# Reading an antibody interface on the GRK3 PH domain

The target is the PH domain of rat G protein-coupled receptor kinase 3 (GRK3).

Target sequence: DCIMHGYMLKLGNPFLTQWQRRYFYLFPNRLEWRGEGESRQNLLTMEQIMSVEETQIKDRKCILLRVKGGKQFVLQCESDPEFAQWLKELTCTFN

Starting antibody Fv, numbered sequentially along each chain: VH: QVQLVQSGAEVKKPGASVKVSCKASGYTDVLSQFEWVRQAPRQGLEWMGEITYDKGTSRLNQKFKDRVTMTRDTSTSTVYMELSSLRSEDTAVYYCARYDLLDPNYYWGQGTLVTVSS VL: DIVMTQTPLSLSVTPGQPASISCRSSQSLDSGYEPDELYWYLHKPGQPPQLLIYEASNRFSGVPDRFSGSGSGTDFTLKISRVEAEDVGVYYCMQSLEDPKTFGGGTKVEIK

Co-folded model of the target and the binder:
């Protein structure tokens, strides 16, 4: 069952610094989203996540996911309440 | 205009240690990751490991993990790779590379020749 | 460790002609969340390696459009549509899906 869902900004692939608005679904075993114009869903399994951290980028609170293989996902929420909720749920679910 | 400047060439005897430095000449992003890659003469490229700049947490190639240590000093914008118990097979050019997540640049140092000979 | 196998070992190419380099991984490089974790590097004599292609098919900034990457899963190809003198060097594929990151054995490209 879906634990939580909503929009977040995701930093693009490793060599593009564009923030991309994506709709995320958090499930007990995975985080899903769909790229713009793509029919395929992207998924990041909880086993792939090594840590869920808070960071700050240019005075904006962000969620940093460290992933197997040294990959980093940076997520920005629209508001402080949403940030707190996403951080809490991602942290609980990843563990 | 970021440059990675590595310490100079070294000649070492078997059993010794070497510590190679890699200094960033400009701003270092908090989410930068530094990697070390080496190339022995007439051989291919070999990944040694990676260190996060913000936390100093390393991921090491298991081949080297008990002989290699990676550290960083944020006050000098410098990362280090130390390889101990040197063998002749460790003769190589050692490169540092930097990946920036927030500003998608990929920088390489000039390389450091380490020669291990009796 | 994921084994990366490159062919051919070397290429001797007439200037202006195409070149093609193959890279095969011992397991799929599909991460599930980004394009395949396959990278192409060029190592020129006397210089550090330089990134050409990331995530199988994306050209890195400043890389000429005569370079292209393709493939998925376990089979990948780097193509140079018209080889120029400055393209001489050893080309490596590299996977970053799992630690340790591993390189192919290299393909030396020369001009005849």
């Amino acid at each position: 069952d879906c634990i939580m869902h909503g929009y977040m900004l995701k930093l693009g692939n490793p060599f593009l610094t564009q923030w991309q608005r994506r709709y995320f679904y958090l499930f007990p075993n995975r985080l899903e989203w769909r790229g713009e114009g793509e029919s395929r869903q992207n998924l990041l399994t909880m086993e792939q996540i090594m840590s869920v951290e808070e960071t700050q980028i240019k005075d904006r609170k962000c969620i940093l996911l460290r992933v197997k293989g040294g990959k980093q996902f940076v997520l920005q929420c629209e508001s402080d309440p949403e940030f707190a909720q996403w951080l809490k749920e991602l942290t609980c679910t990843f563990n | 205009q970021v440059q990675l400047v590595q310490s100079g060439a070294e000649v070492k005897k078997p059993g010794a240690s070497v510590k190679v430095s890699c200094k960033a000449s400009g701003y270092t992003d908090v989410l930068s990751q530094f990697e070390w890659v080496r190339q022995a003469p007439r051989q291919g490229l070999e990944w040694m490991g990676e260190i996060t700049y913000d936390k100093g947490t390393s991921r090491l190639n298991q081949k080297f993990k008990d002989r290699v240590t990676m550290t960083r000093d944020t006050s000098t914008s410098t990362v280090y790779m130390e390889l101990s118990s040197l063998r002749s097979e460790d003769t190589a050019v050692y490169y540092c590379a930097r990946y920036d997540l927030l500003d998608p640049n990929y920088y390489w140092g000039q390389g450091t020749l380490v020669t291990v000979s009796s | 460790d994921i084994v990366m196998t490159q062919t051919p070992l070397s290429l001797s190419v007439t200037p202006g002609q195409p070149a093609s380099i193959s890279c095969r991984s011992s397991q799929s490089l599909d991460s599930g969340y980004e394009p395949d974790e396959l990278y192409w590097y060029l190592h020129k004599p006397g210089q550090p390696p330089q990134l050409l292609i990331y995530e199988a098919s994306n050209r890195f900034s400043g890389v000429p459009d005569r370079f292209s990457g393709s493939g998925s899963g376990t089979d990948f190809t780097l193509k140079i549509s018209r080889v120029e003198a400055e393209d001489v060097g050893v080309y490596y594929c590299m996977q970053s899906l799992e630690d340790p990151k591993t390189f192919g054995g290299g393909t030396k490209v020369e001009i005849k």

All structures and outcomes here are computed predictions, and none has been tested at the bench.

## The heavy-chain loops and the light framework

The first mutant, heavy L102Y, greatly underperforms the starting design, our initial reference, in silico. The leucine, in CDR-H3, rests against target I57, whereas the tyrosine version cannot be placed reliably on the target. A larger ring with a polar tip may fit poorly here.

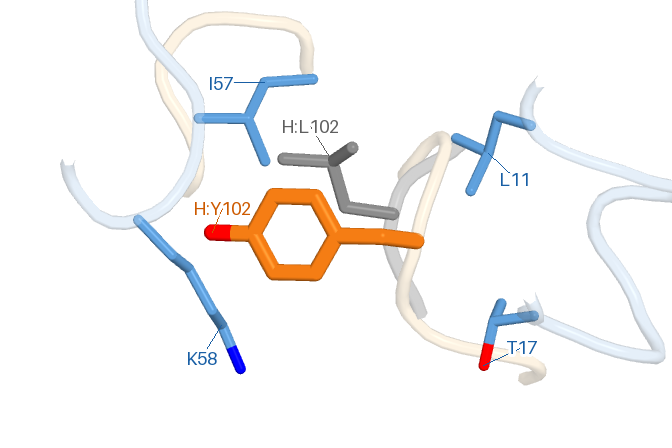
Heavy L102Y near target L11, T17, I57 and K58, with the old side chain gray, the new one orange and target residues blue. Throughout, dashed lines are the polar contacts of just the one model drawn; the text goes by what most predictions agree on, which may be fewer bonds.

Light Y54H leaves the modelled interaction about the same. Either ring at this framework position lies against target F15. Histidine and light E55 both gain hydrogen bonds to target N13, and heavy L101 reaches target P14. The extra contacts bring no net benefit, so tyrosine stays.

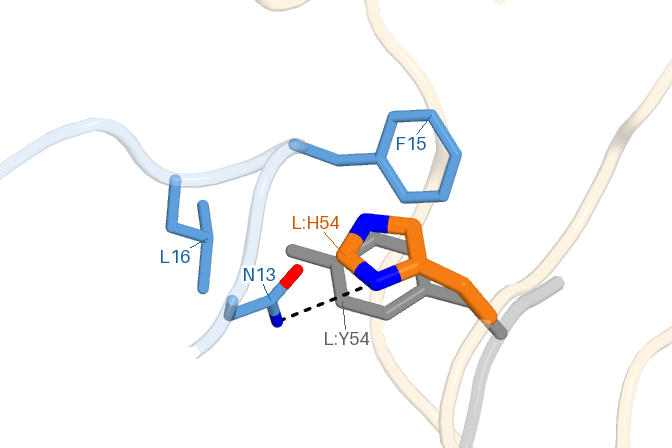
Light Y54H beside target N13, F15 and L16.

With heavy Q33Y, the modelled interaction gets much weaker. This CDR-H1 glutamine lies against target Q72 and hydrogen-bonds to both that residue and the target G70 backbone. The mutant yields no trustworthy complex, perhaps because a rigid ring cannot reproduce the bonds of an amide, which both donates and accepts.

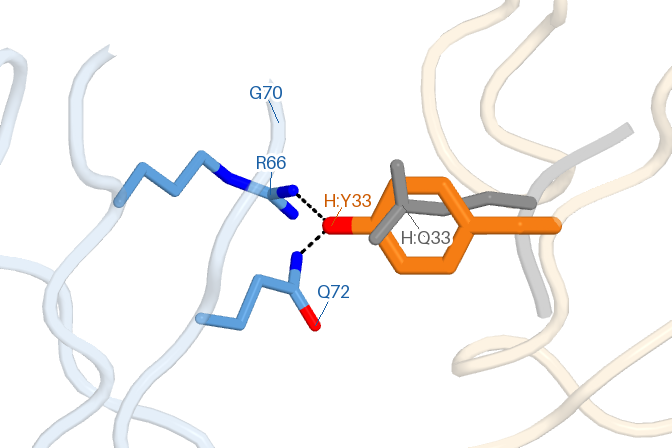
Heavy Q33Y with target R66, G70 and Q72.

## CDR-L1 and the target's charged side chains

Light Y33I underperforms by a wide margin in silico. The CDR-L1 tyrosine nestles among target W33, L44, Q48, V67 and F73, a mostly hydrophobic cluster. With isoleucine, no convincing arrangement emerges. Being hydrophobic is apparently insufficient, and a short, branched side chain probably cannot span this surface.

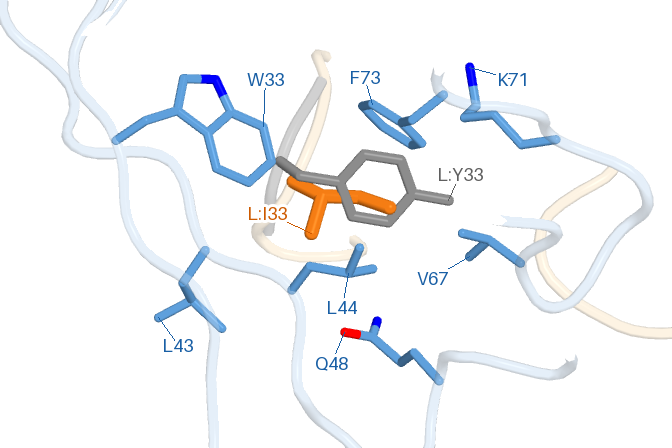
Light Y33I among target W33, L44, Q48, V67 and F73.

Heavy K55L also makes the modelled interaction far weaker. The CDR-H2 lysine only grazes target E53, and the mutant's placement is uncertain, so contacts explain little. One possibility is that its positive charge eases the repulsion between neighbouring heavy D54 and target E53, which leucine could not do.

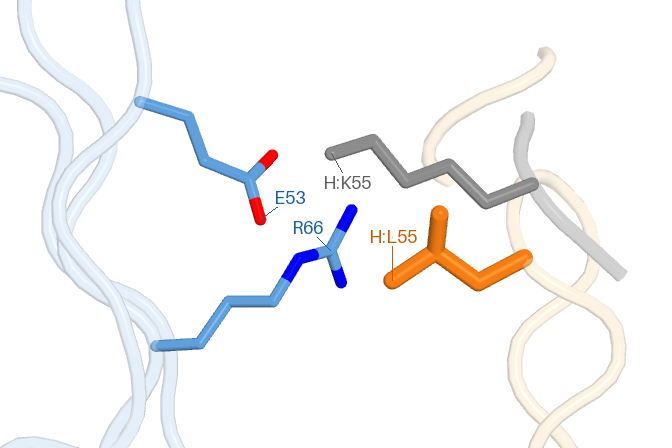
Heavy K55L near target E53 and R66.

Light Y39N performs on a par with the reference in silico and is not kept. The shorter asparagine gives up this CDR-L1 position's hydrogen bond to target K71. Meanwhile, light E34 gains a salt bridge to the same lysine, which may compensate.

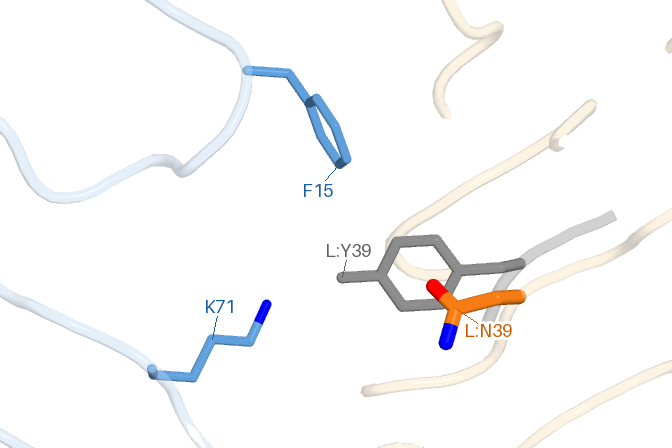
Light Y39N with target F15 and K71.

The modelled interaction holds steady with light D30N. Neutralizing this CDR-L1 aspartate removes its salt bridge to target R40, and heavy L101 loses touch with target L11. Salt bridges can contribute little when water competes for the charges, as may happen here. The reference is unchanged.

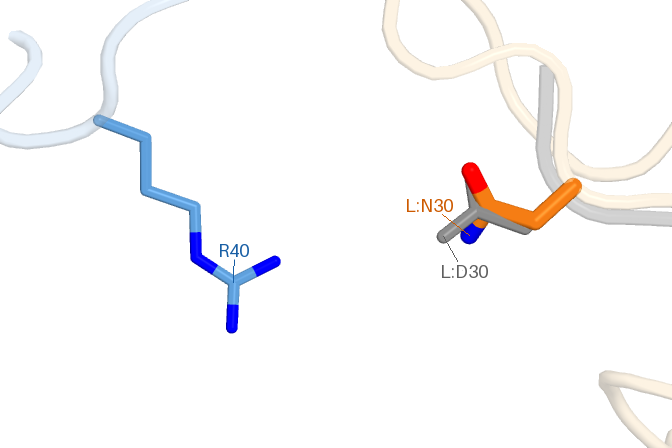
Light D30N beside target R40.

Light S31I, one residue along, severely underperforms in silico. Serine hydrogen-bonds to target Q48 through its backbone, which isoleucine could in principle do too, yet the mutant has no dependable docked structure. A bulky side chain branching close to the backbone may crowd or distort the loop.

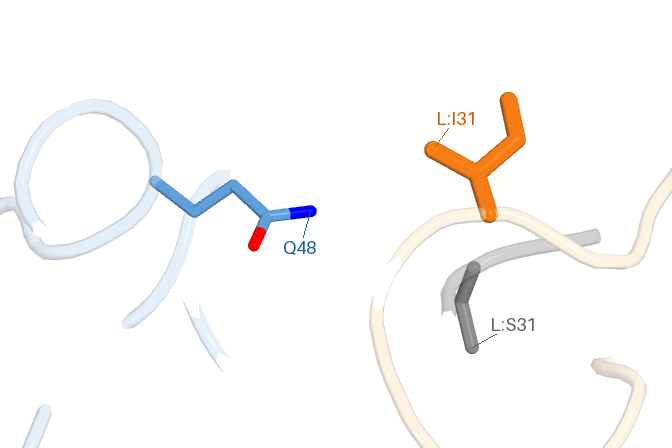
Light S31I next to target Q48.

Light S31P, at the same position, outperforms the reference in silico and is carried forward. The backbone hydrogen bond to target Q48 survives, while heavy R59 eases away from target G69. No new contact accounts for the gain. Proline restricts backbone rotation, so it may hold a useful loop shape that serine permits and isoleucine disfavors.

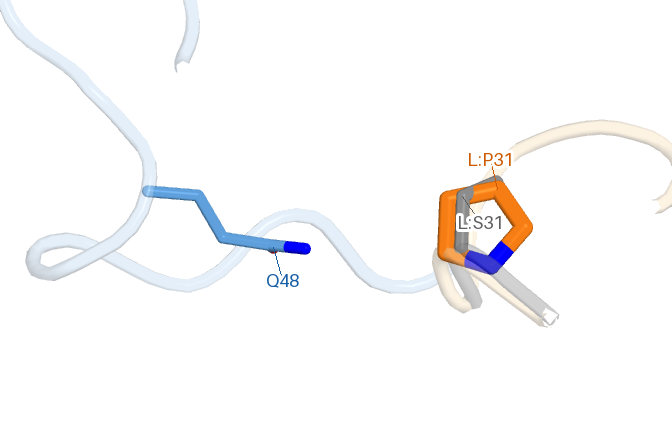
Light S31P next to target Q48.

## The surfaces around target F15, G69 and L43

Against the reference now carrying light P31, light Y54F makes no appreciable difference in silico and is set aside. Phenylalanine keeps the contact with target F15 and adds target L16. Elsewhere, heavy Y106 settles against target F15 and heavy R59 against target G69. Together with the histidine mutant, this suggests that several flat rings serve equally well.

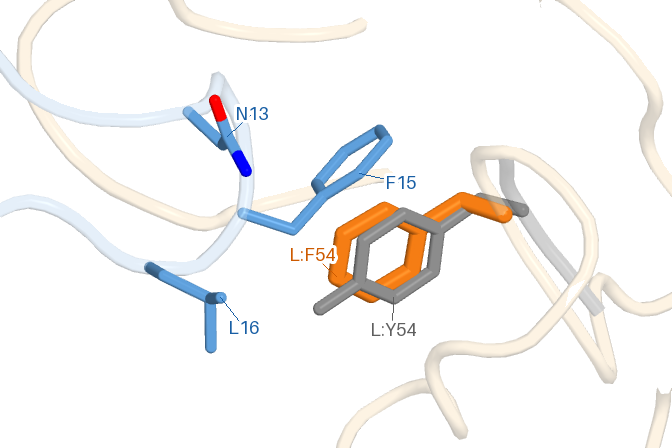
Light Y54F beside target N13, F15 and L16.

The modelled interaction gets much weaker with heavy R59K. In this reference, the CDR-H2 arginine merely brushes target G69 and G70, and the lysine mutant cannot be positioned with confidence. Such light contact does not explain the loss, but positive charge alone seems insufficient.

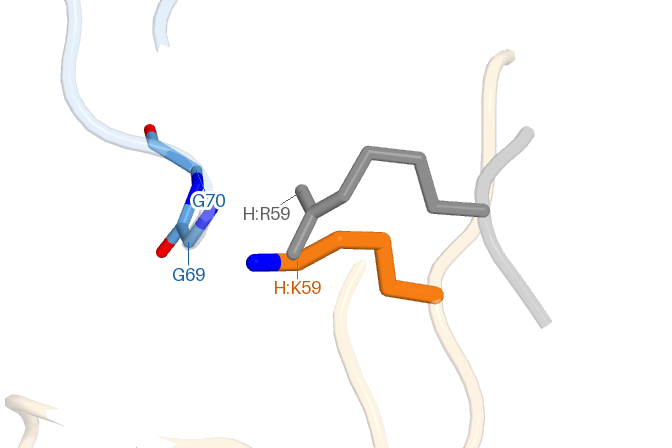
Heavy R59K near target G69 and G70.

Light G32S underperforms in silico. Serine preserves the backbone-to-backbone hydrogen bond between CDR-L1 and target L43 and adds another bond to that backbone, while heavy R59 regains contact with target G69. These additions cannot explain the decline. The loop may prefer a conformation that glycine adopts more easily.

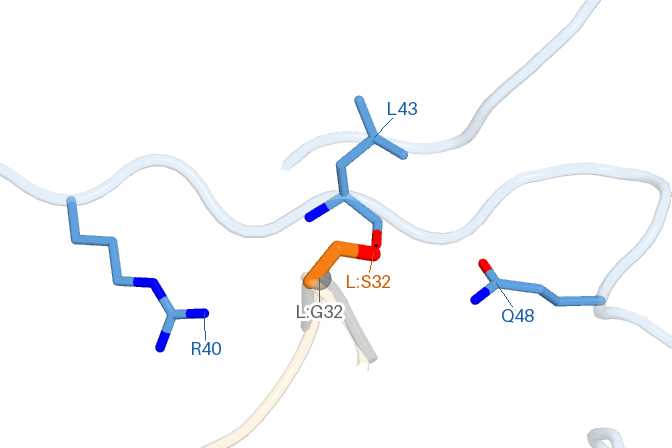
Light G32S with target R40, L43 and Q48.

Light Y33F makes the modelled interaction far weaker. The ring still meets target W33, L44, Q48, V67 and F73 and now touches target K71, while light E34 reaches target F73. The contacts offer no clear cause. Since phenylalanine and isoleucine both lack tyrosine's hydroxyl, that group may matter, perhaps by suiting a polar edge of the cluster.

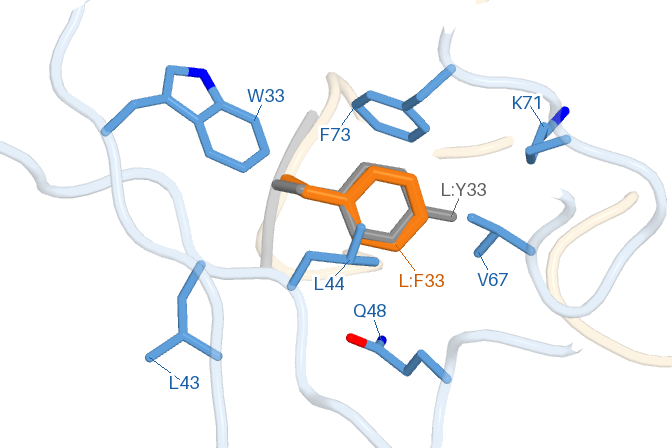
Light Y33F among target W33, L44, Q48, V67, K71 and F73.

## The target backbone at G69 and P14, and the lysines K10 and K71

With light K101H, the modelled interaction gets stronger, and this mutant becomes the reference. The CDR-L3 lysine hardly reaches target G69, whereas histidine hydrogen-bonds to its backbone. Glycine offers no side chain to grip, and a compact polar ring may address its backbone more precisely than a flexible lysine does.

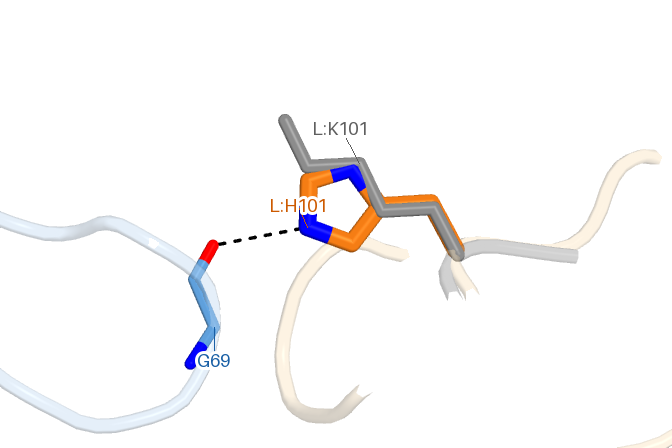
Light K101H beside target G69.

Heavy Y99M roughly matches the new reference in silico and is not retained. The CDR-H3 tyrosine lies against target P14 and F15 and hydrogen-bonds to the P14 backbone. Methionine keeps only the target F15 contact, suggesting that covering this hydrophobic ring is the position's main job.

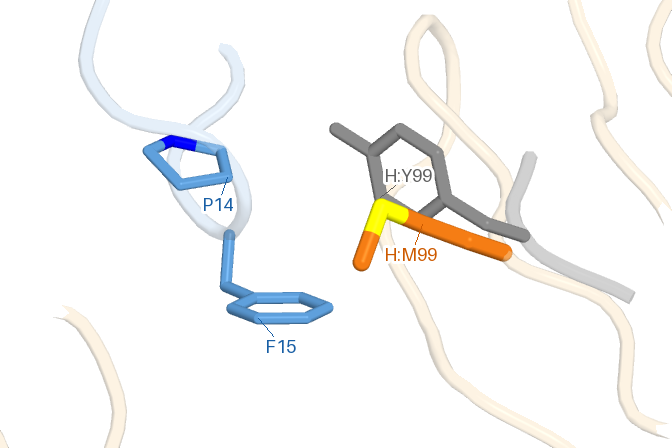
Heavy Y99M with target P14 and F15.

Heavy R59N underperforms sharply in silico. In the current reference, arginine hydrogen-bonds to the target G69 backbone, but asparagine makes no lasting contact. Target P14 also loses its hydrogen bond with heavy Y99 and its contact with light E55. Given the lysine result, arginine's reach and broad guanidinium group probably both count.

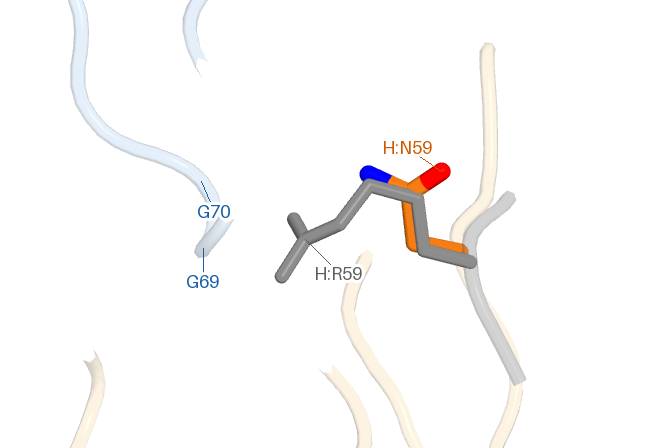
Heavy R59N near target G69 and G70.

Light E34G outperforms the reference in silico and is kept. The CDR-L1 glutamate forms salt bridges with target K10 and K71, while glycine only skims target N42, so the contacts alone would suggest a loss. Glycine may let the loop settle better around neighbouring light Y33, and light E37 and E55 still pair with target K71.

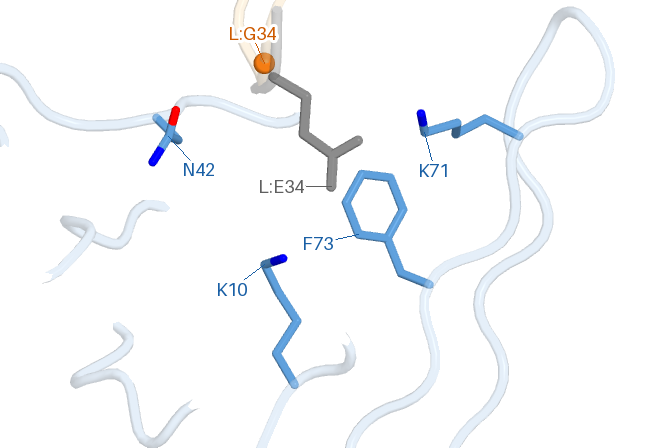
Light E34G with target K10, N42, K71 and F73.

## The interface as a whole

The best design overall carries light S31P/E34G/K101H and far outperforms the starting design in silico.

Final sequence: VH: QVQLVQSGAEVKKPGASVKVSCKASGYTDVLSQFEWVRQAPRQGLEWMGEITYDKGTSRLNQKFKDRVTMTRDTSTSTVYMELSSLRSEDTAVYYCARYDLLDPNYYWGQGTLVTVSS VL: DIVMTQTPLSLSVTPGQPASISCRSSQSLDPGYGPDELYWYLHKPGQPPQLLIYEASNRFSGVPDRFSGSGSGTDFTLKISRVEAEDVGVYYCMQSLEDPHTFGGGTKVEIK

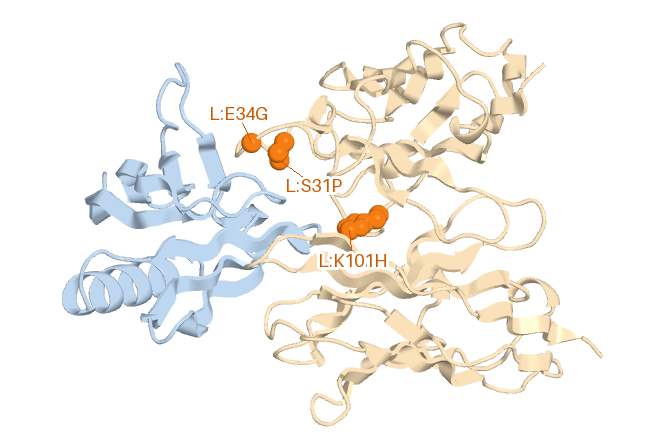
The final complex, with the target pale blue, the binder pale orange and the substitutions light S31P/E34G/K101H marked by orange spheres.

On the light chain, the predictions favor tyrosine at position 33 against the hydrophobic cluster of target W33, L44, V67 and F73. They favor proline at light 31 and glycines at light 32 and 34, probably to shape a loop whose backbone bonds to target L43 and Q48. Histidine at light 101 suits the target G69 backbone.

On the heavy chain, they favor glutamine at 33 for target G70 and Q72, lysine at 55 for a salt bridge to target E53 in the final model, arginine at 59 for target G69, and leucine at 102 against target I57. The surroundings of target F15 are more forgiving, accepting tyrosine, histidine or phenylalanine at light 54 and tyrosine or methionine at heavy 99. The polar contacts of light D30 and Y39 each appear dispensable.

The predictions argue against tyrosine at heavy 33 or 102, leucine at heavy 55, isoleucine at light 31 and serine at light 32. They also discourage replacing light Y33 or heavy R59, even with their close relatives phenylalanine and lysine.